# Mutating a minibinder against a DUF1905 protein

The target surface in this case is made of several β-strands, the loops around them and a neighboring stretch of helices. It belongs to a DUF1905 domain-containing protein from an unclassified Candidatus Cloacimonadota organism, and the sequence used may be a single domain of that protein. The binder is a helical miniprotein of 86 residues.

Target sequence: MKKEKDYSSFPNRISLDVDLLHAPEYPGSAFMVFDFDPEKIFGTKARVPVVITIDGIKFKRYIARYAGELMMVFNAELREKTGYKAGDRVHMLIERDFEPRVVELPEDVETALNEAGVMEVWKSWSYSHQNEDMAWINEAKKPETRAKRIAKLVEVLSTKGK

Starting binder: MSDYRLSEKTRRKMIEILEKALEILRDPNNPEYNLSEKERRRSIRIVERLLSLVRNGDGFFSRFADKRDGEPEDDVVNFLFYLRKQ

This is the structural model for those sequences.
């Protein structure tokens, strides 16, 4: 029998401090380059789904190699929600995420998507897009604004494929 | 109505960044990126694809990226990093 890799034997987490670097071509940008060995920590060289924790706030991200460097973009969501920017040094916990990436749909959104017949289109979108759209909808403070955002999502899902 | 996934300001900034990168790449003697001719042509194709996605009138990056879990900003920054590391 061929042995299957047992990821449970790896730490699957690392706590570290990292400097937020800047891409000169993109004003306001930030990214991180990590110097740990992902094979030792996560048991793989491949792209790793992770949860990062910064100041108690959790984010579902991926860590991967680009041009030979293990890195992650510190994007607008991270900058807005944490207040950090390029030039800062950030403490974070990175944990491998073994959970299926599924976005929870509130009843009103689920109903709207089903009634419009676009649920399968929605399911074809990536977790990251689904999560961003749901965060955007859930940030609405007024019911009318939430309803408009749900209607916009339905419009988007209905366009181009129908 | 504004782009529900990207602010119009962010979208315009990405177009400007990508257009500048494309201008530089189209000069085979450019001093900015140390690329072979094969890498330069490939990079031009990548930027043209990214520009098409950013310029799309409906504003949907993920529809063309299919199953990618990256955001448009992530794709642009990763690509700029790739250009600098070549």
């Amino acid at each position: 029998m061929k042995k299957e890799k047992d990821y449970s034997s790896f730490p699957n987490r690392i706590s570290l401090d990292v400097d937020l670097l800047h891409a000169p071509e993109y004003p306001g940008s930030a990214f991180m380059v990590f110097d740990f060995d992902p094979e030792k920590i996560f048991g793989t060289k491949a792209r790793v789904p992770v949860v990062i924790t910064i100041d108690g706030i959790k984010f579902k991200r991926y860590i991967a190699r680009y041009a030979g460097e293990l890195m992650m973009v510190f994007n607008a969501e991270l900058r807005e929600k944490t207040g950090y920017k390029a030039g800062d040094r950030v403490h974070m916990l990175i944990e491998r995420d073994f959970e299926p990436r599924v976005v929870e749909l509130p009843e009103d959104v689920e109903t709207a998507l089903n009634e419009a017949g676009v649920m399968e289109v929605w399911k074809s979108w990536s977790y990251s897009h689904q999560n961003e759209d749901m965060a955007w909808i859930n940030e609405a403070k007024k019911p009318e604004t939430r309803a408009k955002r749900i209607a916009k999502l339905v419009e988007v899902l209905s366009t181009k494929g129908k | 109505m504004s782009d529900y996934r990207l602010s119009e300001k962010t979208r315009r900034k990405m177009i400007e960044i990508l257009e500048k990168a494309l201008e530089i790449l189209r000069d085979p003697n450019n001093p900015e990126y140390n690329l072979s001719e094969k890498e330069r042509r490939r990079s031009i194709r990548i930027v043209e694809r990214l520009l098409s996605l950013v310029r799309n009138g409906d504003g949907f990056f993920s529809r063309f990226a299919d199953k990618r879990d990256g955001e448009p900003e992530d794709d642009v920054v990763n690509f700029l990093f790739y250009l600098r590391k070549q």

All structures and binding outcomes here are computer predictions, not measurements. Each step mutates the current lead and is compared with it. The first lead is the starting binder, which has no reliably predicted position on the target.

## Step 1: D58H/R63V

D58H/R63V, in the binder's third helix, is predicted to be harmful. The pair replaces an acid with histidine and a base with a small nonpolar side chain. Neither version docks convincingly, so contacts cannot explain the difference.

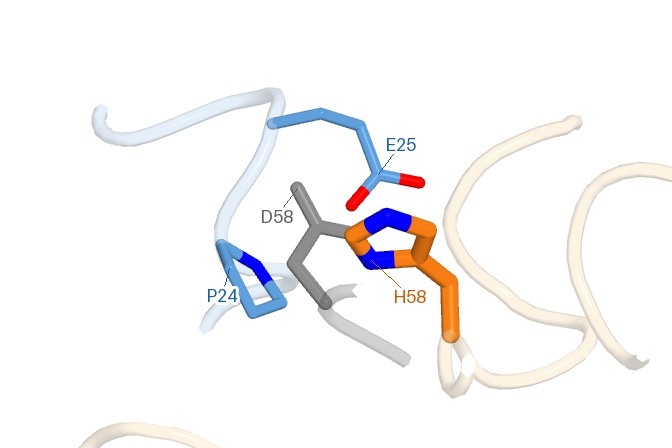
D58H near target P24 and E25, with the old binder laid onto the new pose; in the close-ups the old side chain is gray, the new one orange and target residues blue. Here and below, any dashes link polar atoms that lie close in one sampled model; only those that persist from model to model count as bonds in the text.

## Step 2: R5N/F81H

With R5N in the binder's opening loop and F81H in its fourth helix, computed binding goes down. One mutation removes a charge and the other makes a ring more polar. The pose stays uncertain, and their effects cannot be separated.

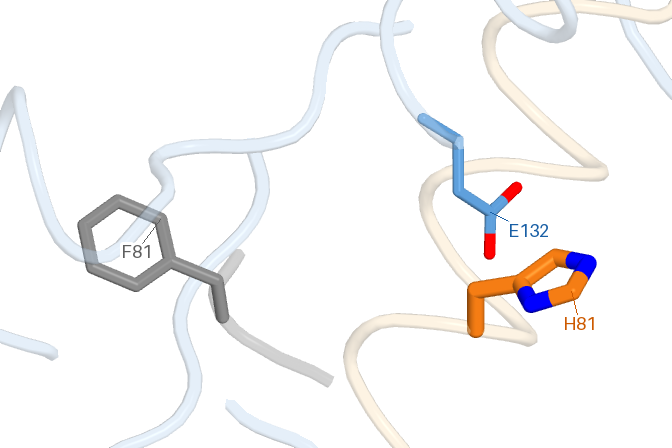
F81H and target E132, with the old binder laid onto the new pose.

## Step 3: A21S

A21S, in the first helix, gives a poorer predicted binder. Serine generally suits a helix less well than alanine, but there is no dependable interface from which to read a cause.

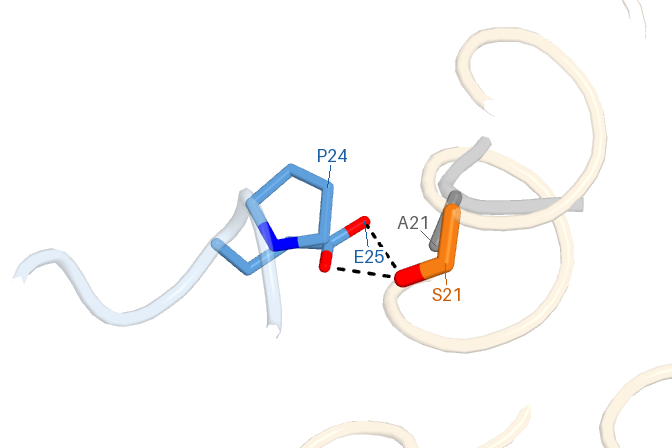
A21S near target P24 and E25, with the old binder superimposed on the new pose.

## Step 4: F81K

F81K is computed to be unfavorable. A flexible, charged chain replaces an aromatic ring in the fourth helix, and the binder still finds no definite site.

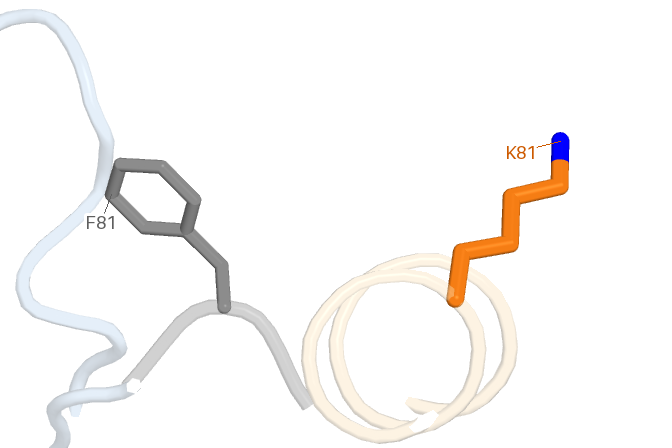
F81K, with the old binder laid onto the new pose and no target residue close enough to draw.

## Step 5: E73F/Q86I

Computed binding goes down with E73F/Q86I. The mutations add hydrophobic side chains to the fourth helix and the binder's C-terminus, but the extra nonpolar surface does not settle the pose.

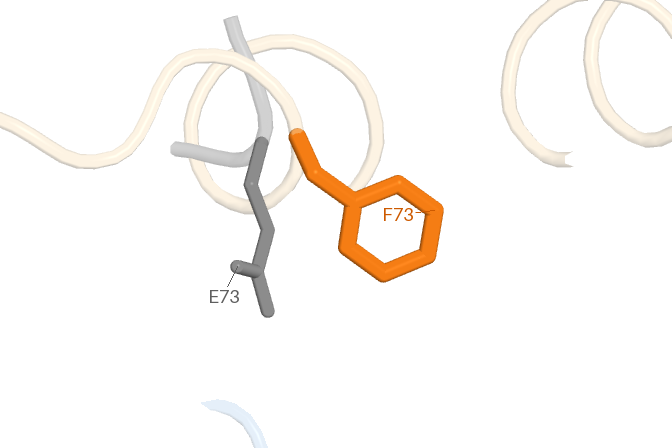
E73F, with the old binder superimposed on the new pose and no target residue in drawing range.

## Step 6: N56M/D69W

N56M/D69W is predicted to be harmful. Small polar residues in the second helix and in the loop before the fourth give way to larger hydrophobic ones. Docking remains too uncertain to show why this hurts.

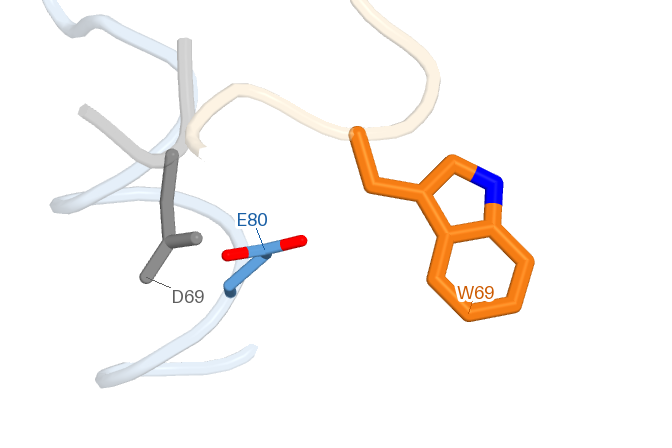
D69W and target E80, with the old binder laid onto the new pose.

## Step 7: R63W

R63W, in the third helix, makes a poorer predicted binder. Tryptophan offers a broad ring for burial, yet no reliable complex emerges. The starting sequence remains the current lead.

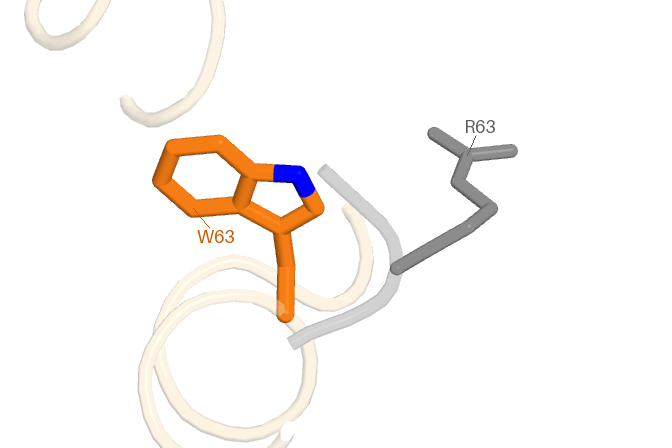
R63W, with the old binder laid onto the new pose and no target residue near enough to show.

## Step 8: N78M

With N78M, in the fourth helix, computed binding goes up sharply. The binder now takes a defined position, with its M78 resting against Y66 on a target strand.

Asparagine's amide is costly to bury without hydrogen-bond partners, whereas methionine is nonpolar and can mold itself to an aromatic ring. That fit probably anchors the helix and lets the surrounding contacts form. The N78M variant becomes the current lead.

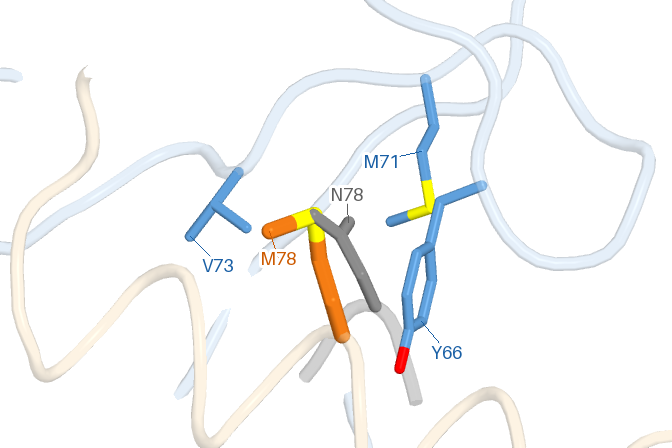
N78M beside target Y66, M71 and V73.

## Step 9: R5K

R5K, in the opening loop, is predicted to be harmless, with binding about unchanged. The binder's R5 hydrogen-bonds to target H129, forms a salt bridge with E132 and lies against both. Lysine keeps the hydrogen bond and salt bridge and also pairs with target D133. It loses the packing against H129, while binder Y4 leaves D133.

Either positive side chain appears to suit this acidic target helix. The lead keeps R5.

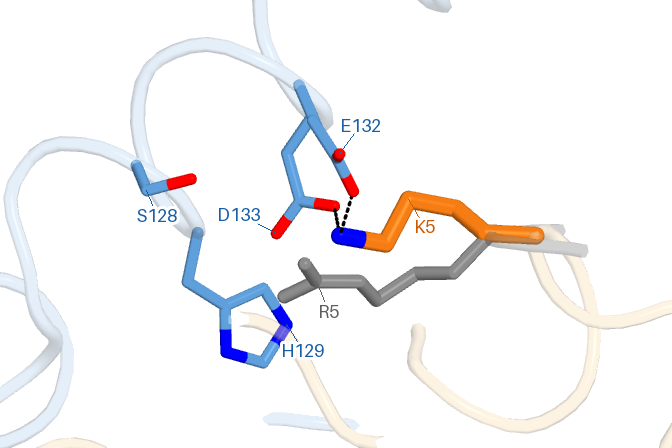
R5K among target S128, H129, E132 and D133.

## Step 10: M78F

M78F is computed to be unfavorable. The phenylalanine keeps methionine's contact with target Y66 and extends to M71 and V73. Elsewhere, binder R84 gains contact with target P24, and binder D58 loses target K160.

Touching more residues does not guarantee a better fit. The contacts leave the decline unexplained, though a rigid ring may sit less comfortably here than a flexible chain. M78 stays.

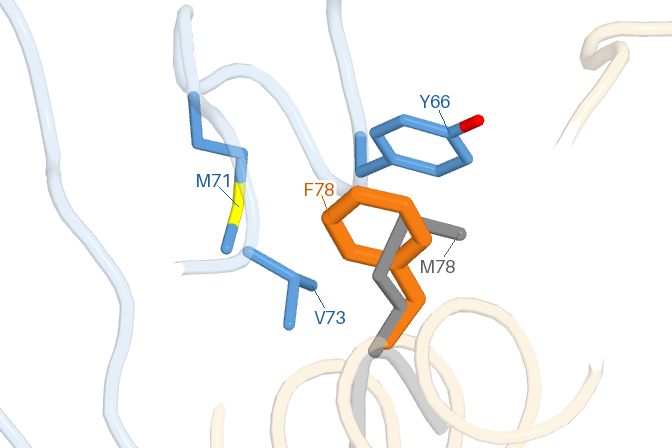
M78F against target Y66, M71 and V73.

## Step 11: D74Y

D74Y, in the fourth helix, sends computed binding steeply down. In the lead, the binder's D74 sits against target V73 and forms a salt bridge with target R61. With tyrosine there, the binder no longer has a reliable pose.

The ring may be too bulky for a position so close to the target's strands, and the lost charge could add to the cost. D74 is retained.

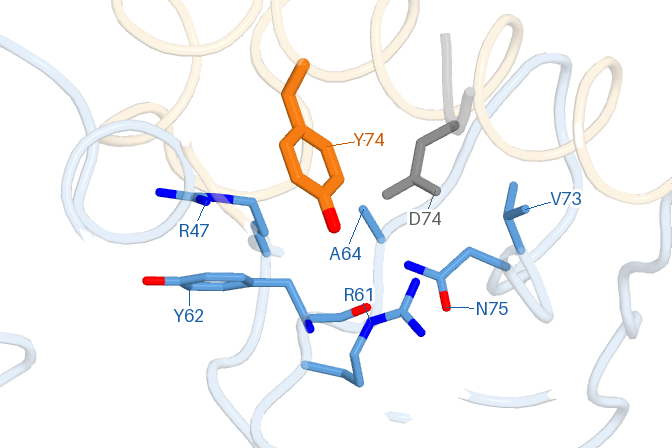
D74Y near target R47, R61, Y62, V73 and N75, with the variant laid onto the earlier design's pose.

## Step 12: E73L

E73L, one position earlier in the same helix, yields a poorer predicted binder. The binder's E73 lies against target N75, hydrogen-bonds to the backbone of A76 and forms a salt bridge with R79. Leucine trades these for contact with target Y26.

The pose also shifts. Binder R84 meets target P24, but Y4 loses target D133 and R5 loses target H129. A carboxylate seems better matched to this site, since leucine can satisfy neither a backbone hydrogen bond nor a positive charge. The lead is unchanged.

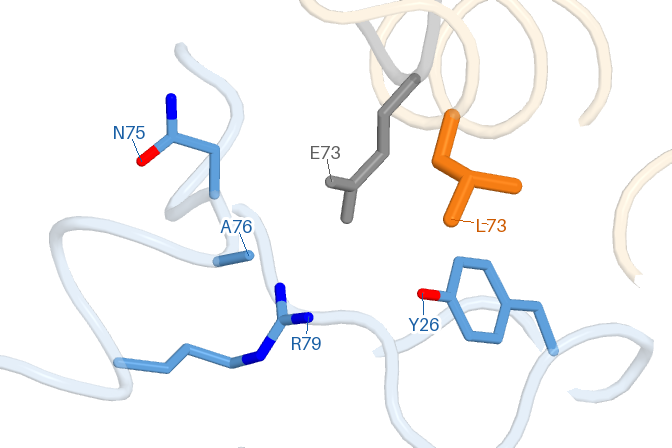
E73L with target Y26, N75, A76 and R79.

## Step 13: K67Y

K67Y, in the loop before the fourth helix, is predicted to be helpful. The lysine only grazes target R47, a like charge. Tyrosine instead lies against target Y66, the ring that binder M78 also touches, plausibly enlarging that hydrophobic contact.

The binder shifts as well, so the gain may not be wholly local. Its S7 hydrogen-bonds to target E132, its I24 meets target P27, and its Y4 moves from target D133 and W136 to H129. Binder R5 loses its hydrogen bond to H129. The current lead is now N78M/K67Y.

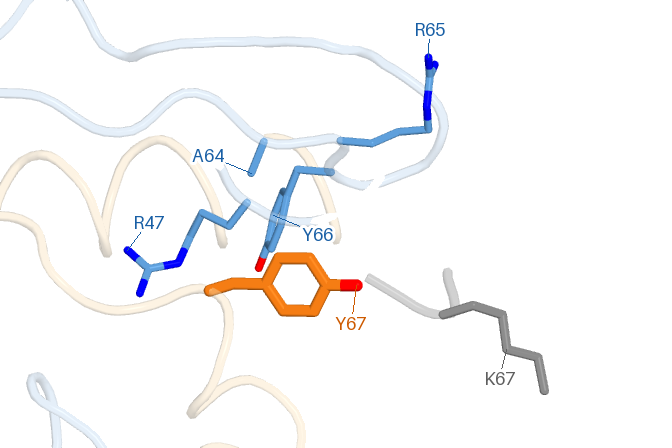
K67Y near target R47, A64, R65 and Y66.

## Step 14: M78E

M78E is computed to be strongly unfavorable. In this lead the binder's M78 fits against target Y66 and V73, and with glutamate the defined pose disappears.

The two side chains are similar in length, which points to chemistry as the cause: burying a charge against these residues is probably expensive. The uncertain pose with the original asparagine agrees with that reading. M78 remains in the lead.

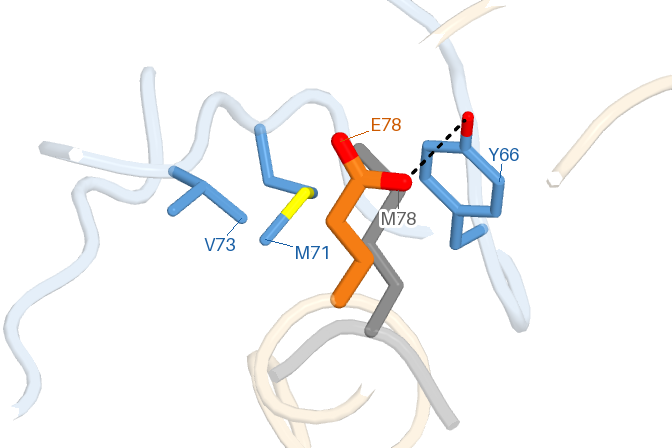
M78E beside target Y66, M71 and V73.

## Step 15: R68T

R68T, in the loop before the fourth helix, leaves computed binding about level. The binder's R68 makes a backbone hydrogen bond to target S128 and a salt bridge with E132, whereas threonine merely brushes target R47, Y66 and S126. Binder V76 gains target Y26, while Y4 loses target H129 and D74 loses its salt bridge to target R61.

The lost interactions may contribute little, or the new packing may offset them. The lead keeps R68.

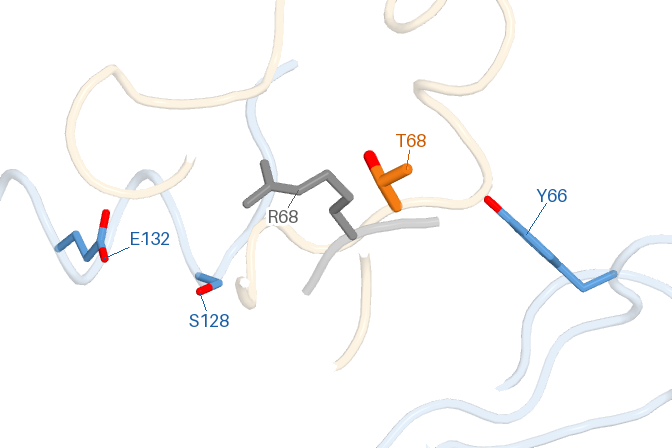
R68T near target Y66, S128 and E132.

## Step 16: D75R/F81Y

D75R/F81Y, both in the fourth helix, gives a better predicted binder. The binder's D75 has no consistent partner, but arginine there forms a salt bridge with target E132. Y81 covers the same target residues as F81 did: F31, A67, E69 and M71. Binder Y33, F64 and D74 lose interactions with target P24, Y66 and R61, respectively.

Reversing the charge near an acidic helix is a plausible source of the gain, but the added hydroxyl may also matter, and neither mutation is tested alone. Both are carried forward.

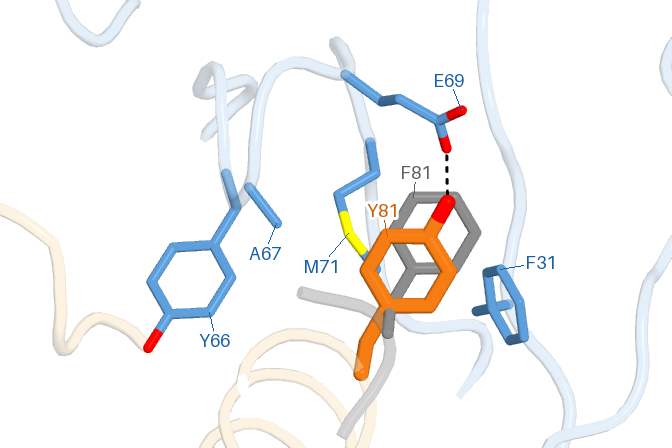
F81Y against target F31, Y66, A67, E69 and M71.

## The resulting complex

The best design combines K67Y/D75R/N78M/F81Y. It is a far better predicted binder than the starting sequence, and its interface is modelled with confidence.

Final binder: MSDYRLSEKTRRKMIEILEKALEILRDPNNPEYNLSEKERRRSIRIVERLLSLVRNGDGFFSRFADYRDGEPEDRVVMFLYYLRKQ

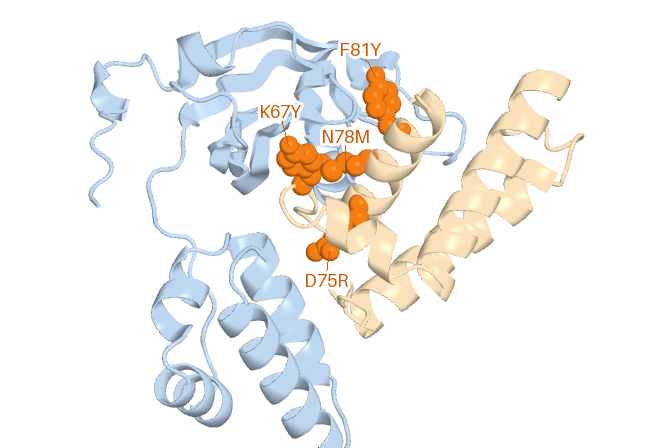
The final complex, with the target pale blue, the binder pale orange and the side chains that differ from the start as orange spheres.

## What the target wants from a binder

The predictions favor a hydrophobic center formed by the binder's fourth helix against the target's strands. Binder position 78 is the clearest case. Flexible, nonpolar methionine suits target Y66 and V73, while phenylalanine does less well and asparagine or glutamate far less well. Tyrosine at binder position 67 extends the cover of Y66. Binder V77 and Y81 continue the patch over target F31, although their individual contributions are not established.

Around this center, the predictions favor matched polar groups. Binder position 73 prefers glutamate for target R79 and the A76 backbone. Position 74 prefers the small aspartate, which hydrogen-bonds to target N75 in the final model. The acidic helix bearing target E132 and D133 accepts arginine or lysine at binder position 5, and it pairs with arginine at 75. The binder's first two helices also cover the target loop from P24 to P27, though no step tests those contacts directly in a docked design.

The changes to avoid, on these predictions, are a polar, charged or rigid aromatic side chain at binder position 78, a bulky ring at 74 and a nonpolar replacement for the acid at 73.